Designing a nanobody against XisI

How does a binder grip a surface where greasy and polar groups lie side by side? This site on the XisI protein of Cyanobacteriota is largely helical, and it mixes leucines and tyrosines, which are favourable to bury, with charged and amide side chains that need partners when they lose their water. Every structure and binding outcome here is a prediction from modelled complexes, not a measurement.

Target sequence: MDNVDRYSNLIKQLLQEYASYKSLNKDIERQFVCDTKNHHYQIVNMGWQNKIRVYGCTLHLDIKDGKIWIQHNTTEIEIAEKLVNLGVPKHDIVIGFHSPFKRKFTEYAVN

Starting nanobody: QGQLVESGGGLVQPGGSLRLSCADAGSTISIYIMGWYRQAPGKERELVARITPNGSTKYADFVKGRFTISRDNAKSTLYLQMNSLKPEDTAMYYCAKRPLLLPSPDNDYWGQGTRVTVSA

In silico complex, binder last:
């Protein structure tokens, strides 16, 4: 069985559910945006707060070379730990927002 | 989404056993933390047992080894095996599923409950 397909399905289920929850701030929308061919998976927030434009990616996962790369995470979610809890081995997770040097000091894969 | 439906409650004598089931019709439980809760009349709802997607469990202190939580992700079903039942276990028992990425209790999806009565 291909881990890429398994990880893609897992990420889609997880992020589609996350995006479906109603925000207490009705002026902020959470969207799941993805490219399932090239394996880019994002949550993007957009809206207005006190006359200030809110727009940005809060979570970005890629699948690269059979591993899940956490490229960006400004949420409070410990996404790597959640993926492990869902059965993803630590050696298939890369903390992409850390430099390669910093990754050596984590439990996760360097690349 | 989906709808959680509990079953397996009933009347049982002290020392008896019951097996509760909770099925998630039209949805999956595989990406959720699942839990059993109970509420006796006039009391707050309280945790009985919780199980993570990878099978890690946590039990309330009052369980003292008498209950076993388990899950079958392929059947989208959560179980609670209750042994050595006591009158103080009498309550409505509720199934809940908790979103993994938004694990606040306020985000739990709840079933309607199944009644357990333990009386001499």

Numbering runs sequentially along each chain, not by an antibody scheme. Initially, the binder's CDR1 loop meets target Gln13, Leu14, Glu17 and Leu86, and CDR2 meets target Asn85 and Leu86. CDR3 covers a patch that includes target Leu14, Tyr18, Tyr21 and Lys82. Each mutant makes one replacement in the current lead, the best nanobody so far.

Q: What verdict would you give aspartate 108 to threonine for binding the target?

A: Favourable; predicted binding goes up, and this mutant becomes the current lead. Neither side chain at this CDR3 position holds a steady target contact. Elsewhere, binder Pro99 gains contact with target Glu17, while binder Leu100 loses its backbone hydrogen bond to target Lys82. Removing a negative charge may help, but the contacts do not clearly explain the gain.

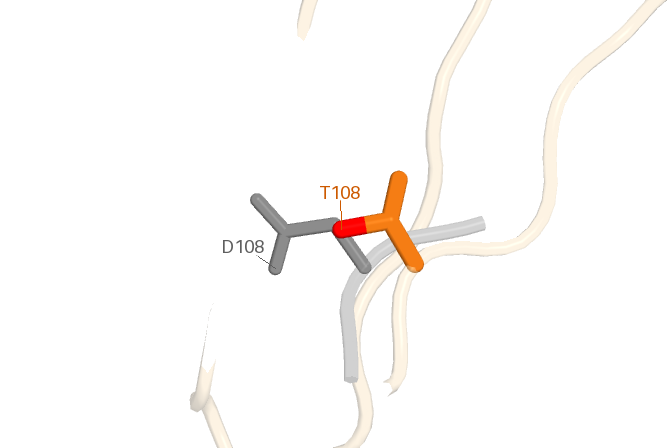
Aspartate 108 to threonine, with the old side chain gray and the new one orange; target residues, blue in other close-ups, are too distant to appear. Each close-up shows one of several predicted models, with close polar atoms joined by dashes; the text goes by what most predictions agree on, which may be fewer bonds.

Q: Is the leucine 101 to isoleucine mutant predicted to bind less well than the current lead?

A: Yes, far less well, by prediction. This CDR3 leucine nestles among target Leu14, Tyr18, Ile77, Ile79 and Lys82, whereas the mutant cannot be placed reliably. Isoleucine is equally large and greasy but branches nearer the backbone, which suggests that shape matters here.

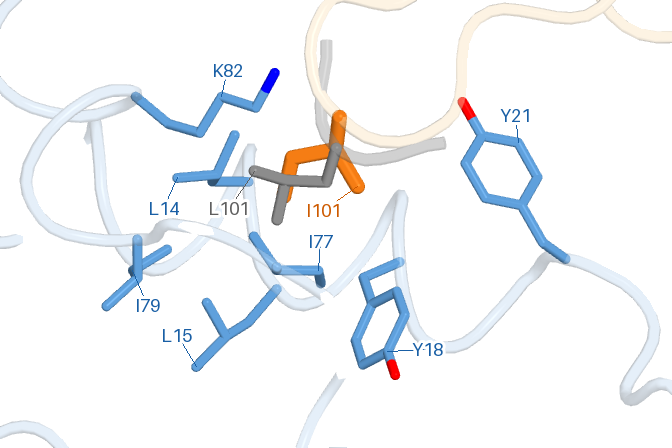
Leucine 101 to isoleucine, among target Leu14, Tyr18, Ile77, Ile79 and Lys82.

Q: Would one anticipate a drop in predicted binding from isoleucine 33 to valine?

A: Yes, predicted binding is much weaker, and no dependable complex emerges. This CDR1 isoleucine has no lasting contact with the target, so contacts do not explain the loss. It may help support the binding loops.

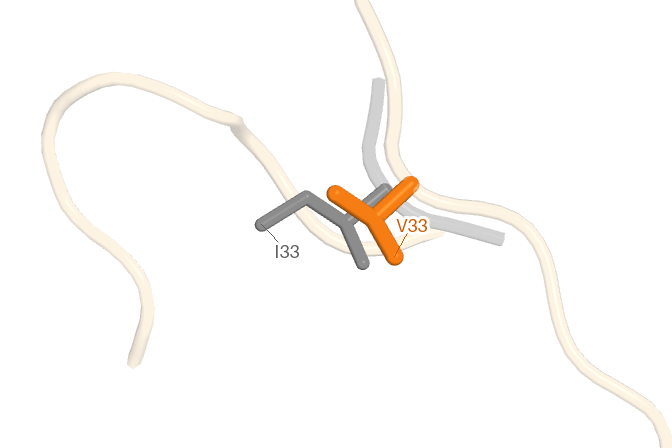
Isoleucine 33 to valine, with no target residue close enough to draw.

Q: How would you tag isoleucine 31 to valine: better, worse or tie?

A: Worse, by prediction. In CDR1, binder Ile31 rests against target Gln13, Leu14, Glu17 and Leu86. Valine is one carbon smaller and may not reach across this patch, though the mutant's placement is too uncertain to tell.

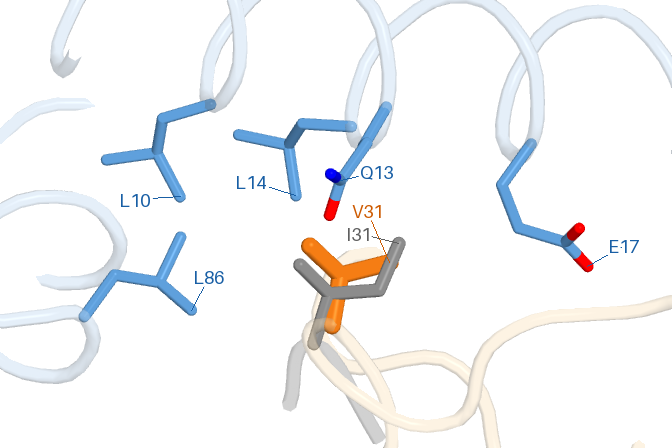
Isoleucine 31 to valine, beside target Gln13, Leu14, Glu17 and Leu86.

Q: Might the tyrosine 32 to histidine mutant be expected to bind more poorly?

A: No; it is expected to bind better, and the replacement is carried forward. Histidine keeps this CDR1 position's hydrogen bond to target Glu17 without tyrosine's packing against it, and binder Leu100 regains its backbone bond to target Lys82. A smaller polar ring may satisfy the carboxylate while leaving it better hydrated.

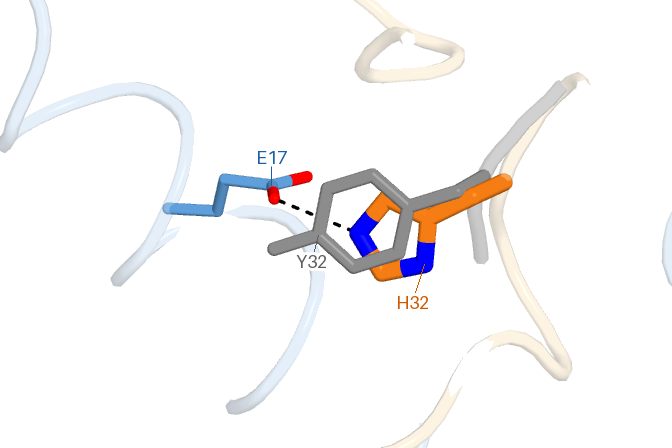
Tyrosine 32 to histidine, beside target Glu17.

Q: What is the verdict on leucine 100 to glutamine?

A: Strongly unfavourable; computed binding drops, leaving no trustworthy pose. This CDR3 leucine lies against target Lys82 and Leu86, and its backbone hydrogen-bonds to that lysine. Glutamine has the same backbone, so the likelier problem is a polar amide on a hydrocarbon surface.

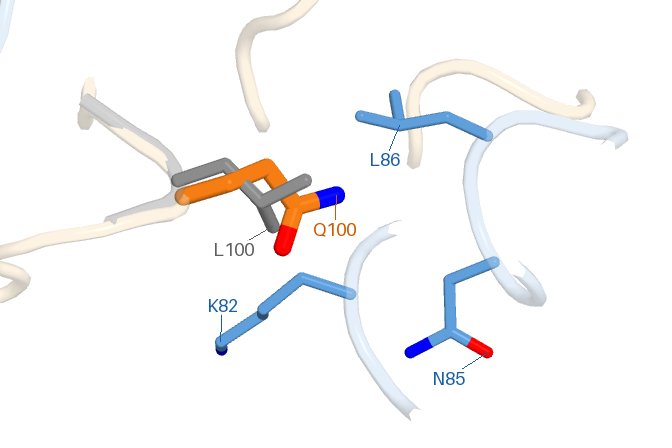
Leucine 100 to glutamine, near target Lys82, Asn85 and Leu86.

Q: Is the leucine 101 to tryptophan mutant predicted to bind less well than the current lead?

A: Yes, it is predicted to bind far less well, with no settled arrangement on the target. The double ring is probably too bulky for the space that leucine fills between target Leu14, Tyr18 and Ile77.

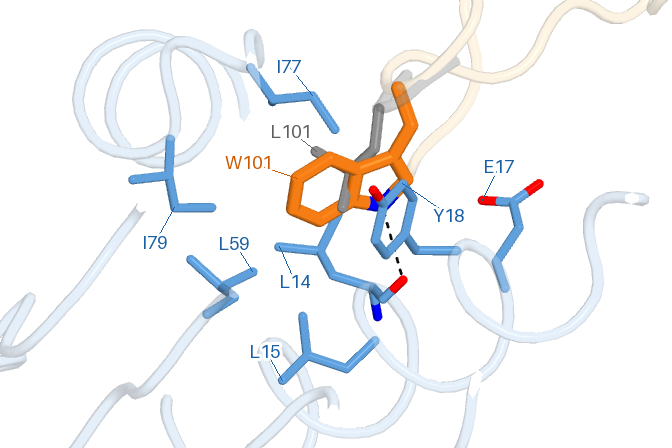
Leucine 101 to tryptophan, among target Leu14, Tyr18, Ile77 and Ile79.

Q: Would one anticipate that leucine 101 to serine weakens modelled binding?

A: Yes, a large loss is predicted, and the complex becomes uncertain. Small, polar serine would presumably leave leucine's hydrophobic pocket mostly empty.

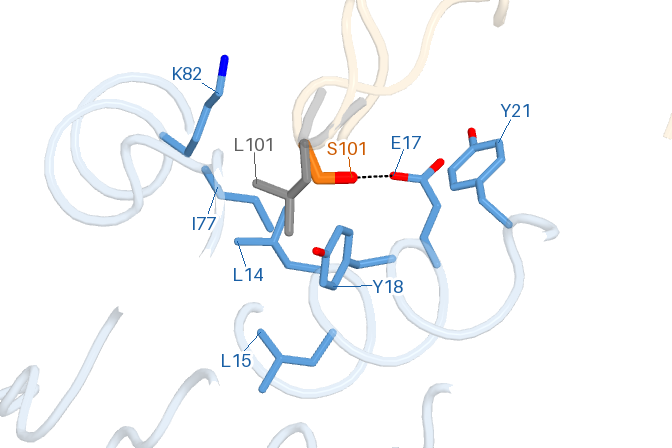
Leucine 101 to serine, among target Leu14, Tyr18, Ile77 and Lys82.

Q: Is leucine 101 to valine better, worse or a tie?

A: Far worse in prediction, again without a reliable pose. Valine is hydrophobic, but short and branched near the backbone. Together, the replacements here suggest that the pocket around target Leu14 and Tyr18 needs leucine's reach and shape as well as its greasiness.

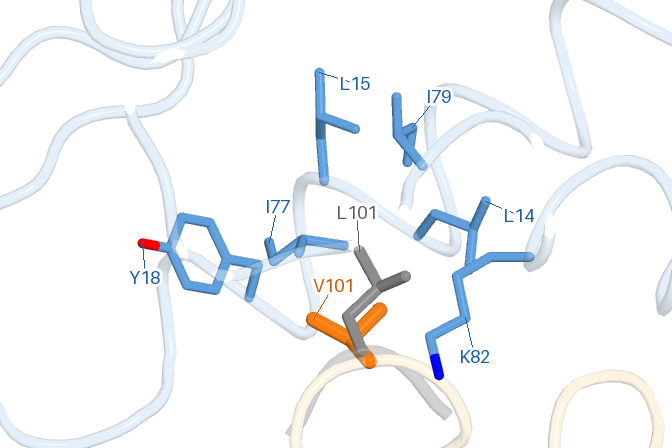
Leucine 101 to valine, among target Leu14, Tyr18, Ile77 and Ile79.

Q: Might threonine 52 to leucine be expected to give poorer binding?

A: No; far better binding is expected, and this becomes the current lead. In CDR2, threonine only grazes target Asn85, whereas leucine sits against it. Binder Pro53 and Leu100 also gain contact with that asparagine, and binder Asn54 gains a hydrogen bond to the backbone of target Val84.

In exchange, binder Asn54 loses a backbone hydrogen bond to target Asn85, binder Pro99 leaves target Glu17, and binder Leu101 leaves target Ile79. The longer nonpolar side chain seems to seat the loops more snugly around target Asn85, outweighing those losses.

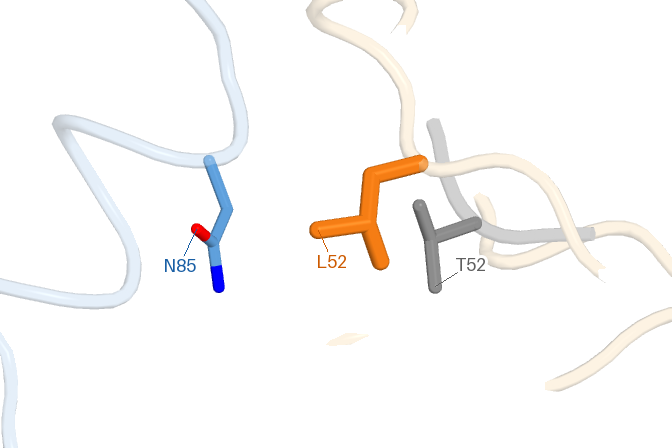
Threonine 52 to leucine, beside target Asn85.

Q: What verdict would you give tyrosine 109 to arginine?

A: Neutral; predicted binding is about flat, and tyrosine stays. Although this CDR3 residue hydrogen-bonds to target Tyr21 in the starting design, it has no steady contact in the current lead. Arginine makes none either, which may explain the indifference.

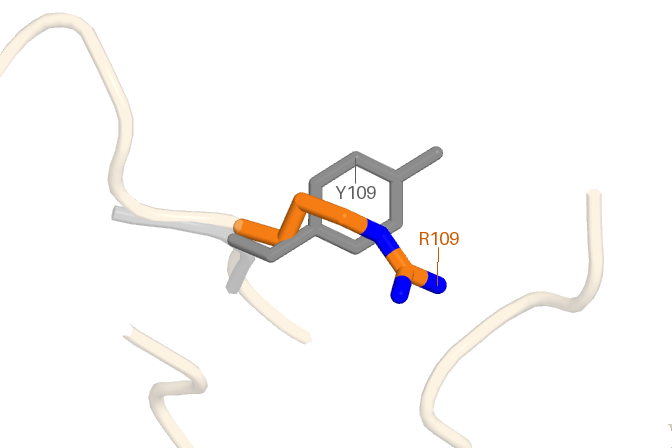
Tyrosine 109 to arginine, with no target residue near enough to show.

Q: Does isoleucine 33 to valine, made now in the current lead, weaken predicted binding?

A: Yes, modelled binding is weaker. Neither side chain steadily touches the target, and a new hydrogen bond from binder Ser30 to target Gln13 does not rescue the mutant. A loss in both backgrounds points to an indirect, structural role for isoleucine.

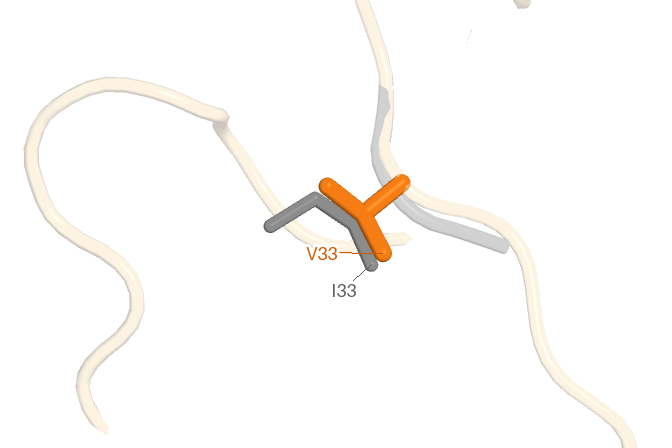
Isoleucine 33 to valine, with no target residue within drawing range.

Q: Would one anticipate a drop in computed binding from asparagine 107 to aspartate?

A: Yes, computed binding is far weaker. This CDR3 asparagine leans on target Tyr21. Aspartate loses that contact, and binder Pro53 also parts from target Asn85. The two side chains are nearly the same shape, so the new negative charge is the likely culprit.

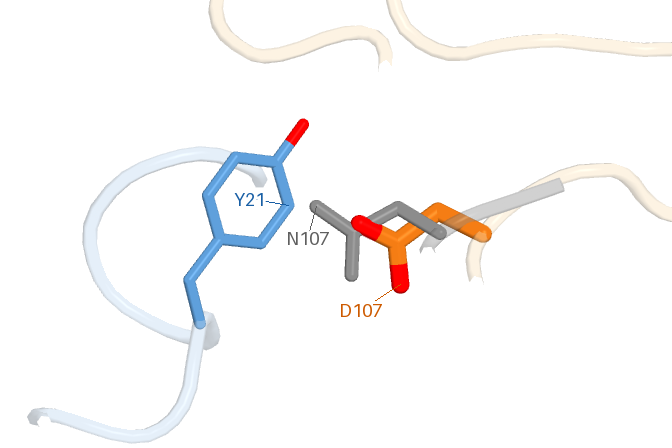
Asparagine 107 to aspartate, near target Tyr21.

Q: Which tag fits serine 104 to glycine: better, worse or tie?

A: Roughly a predicted tie, so serine remains. Neither residue engages the target steadily, and this part of CDR3 apparently tolerates losing its side chain.

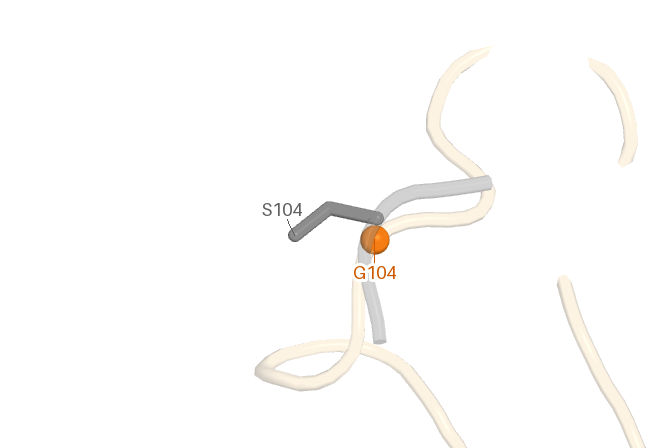
Serine 104 to glycine, with no target residue close enough to appear.

Q: Might the proline 99 to leucine mutant be expected to bind more poorly?

A: Yes, much poorer binding is expected, with no convincing placement. Binder Pro99 lies against target Tyr21, and its ring restricts the backbone near the start of CDR3. Leucine may spoil that fit or loosen the stretch that presents binder Leu100, Leu101 and Leu102.

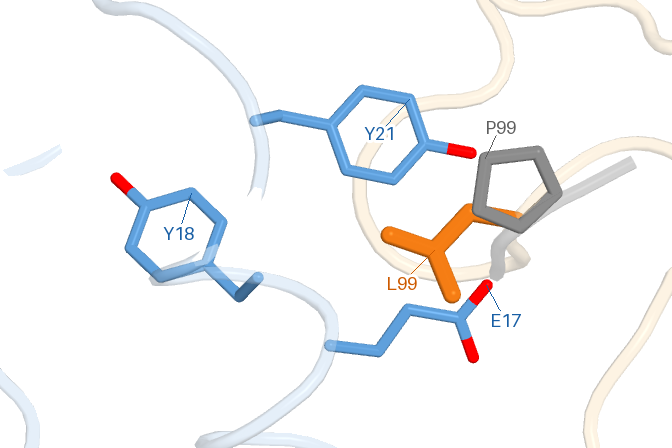
Proline 99 to leucine, near target Glu17, Tyr18 and Tyr21.

Q: What is the verdict on leucine 52 to lysine?

A: Unfavourable; predicted binding falls steeply. Lysine loses leucine's contact with target Asn85, as does binder Pro53. Binder Asn54 loses its bond to target Val84, and binder Leu100 leaves target Leu14. Renewed contacts with target Glu17 and Ile79 do not compensate. The charged side chain probably prefers water to this snug position.

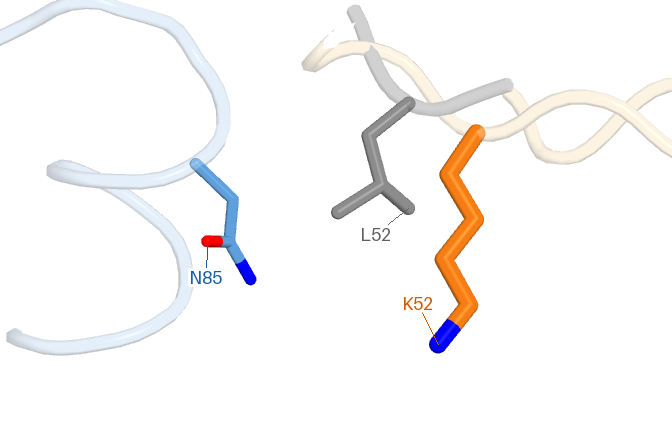
Leucine 52 to lysine, beside target Asn85.

Q: Is the isoleucine 31 to leucine mutant predicted to bind less well than the current lead?

A: Yes, far less well, as computed. Leucine keeps target Gln13 and Leu86 but trades the target's hydrophobic Leu14 for its charged Glu17. Binder Pro53, Leu100 and Asn107 lose contact with target Asn85, Leu14 and Tyr21, respectively. Moving one methyl branch appears to unsettle the wider interface.

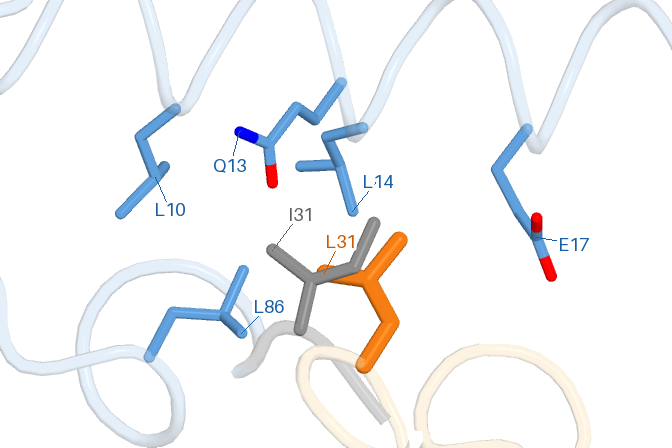
Isoleucine 31 to leucine, beside target Gln13, Leu14, Glu17 and Leu86.

Q: Would one anticipate that asparagine 54 to serine weakens predicted binding?

A: Yes, predicted binding is weaker. Serine still touches target Asn85 and bonds to it through the CDR2 backbone, but it loses the hydrogen bond to target Val84, probably because it is too short. Binder Leu52 and Leu100 slip off target Asn85, and the latter also off target Leu14, although contacts with target Glu17 and Ile79 return.

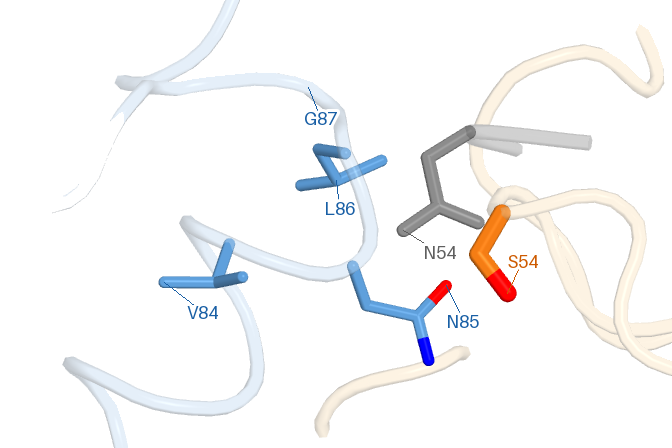
Asparagine 54 to serine, beside target Val84, Asn85, Leu86 and Gly87.

Q: How would you tag leucine 102 to tyrosine: better, worse or tie?

A: Worse, by prediction. This CDR3 leucine touches both target Tyr18 and Tyr21, whereas tyrosine keeps only the latter. A flat, rigid ring may fit against the pair less readily than a branched aliphatic chain.

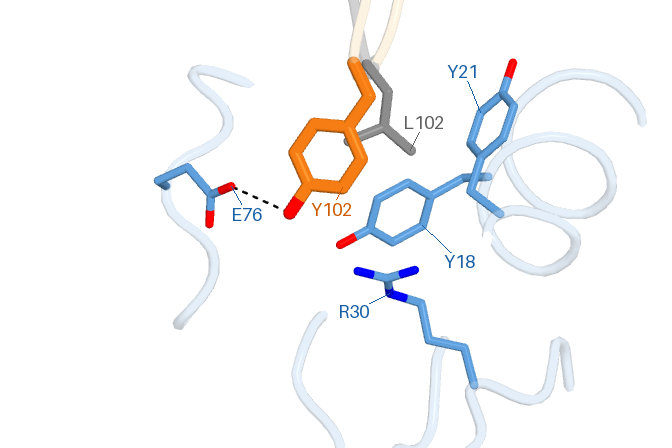
Leucine 102 to tyrosine, near target Tyr18, Tyr21, Arg30 and Glu76.

The best design overall combines aspartate 108 to threonine, tyrosine 32 to histidine and threonine 52 to leucine. It is predicted to bind far better than the starting nanobody, and its interface is modelled with confidence.

Final nanobody: QGQLVESGGGLVQPGGSLRLSCADAGSTISIHIMGWYRQAPGKERELVARILPNGSTKYADFVKGRFTISRDNAKSTLYLQMNSLKPEDTAMYYCAKRPLLLPSPDNTYWGQGTRVTVSA

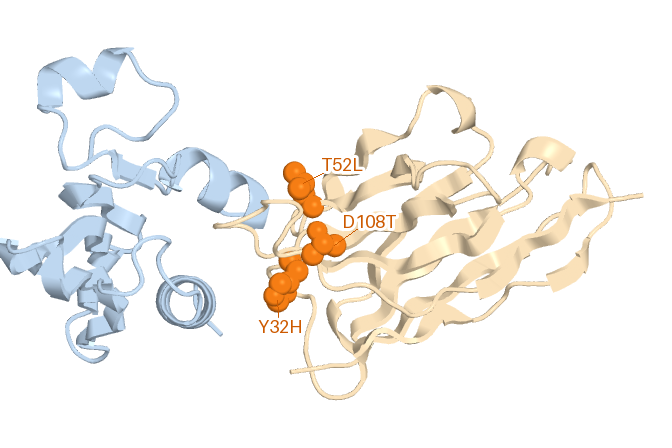
The final complex, with the target pale blue, the binder pale orange and the replaced side chains as orange spheres.

Against this target, the predictions favour closely fitted aliphatic side chains. Binder Leu101 fills the pocket by target Leu14, Tyr18 and Ile77, while binder Ile31 and Leu100 cover target Leu14 and Leu86. Binder Leu52, the source of the largest predicted gain, rests on target Asn85. Around target Tyr21, the preferred binder residues are a rigid Pro99, an aliphatic Leu102 and an uncharged Asn107.

The predictions also favour polar groups that reach a partner: binder His32 to target Glu17, and binder Asn54 to the backbone of target Val84 and Asn85. Away from direct contact, they prefer isoleucine at binder position 33 and threonine over aspartate at 108, while 104 and 109 tolerate the replacements tried. They argue against lysine at binder position 52, aspartate at 107, polar side chains at 100 or 101, and changes of size or branching at 31 and 101, however conservative those look.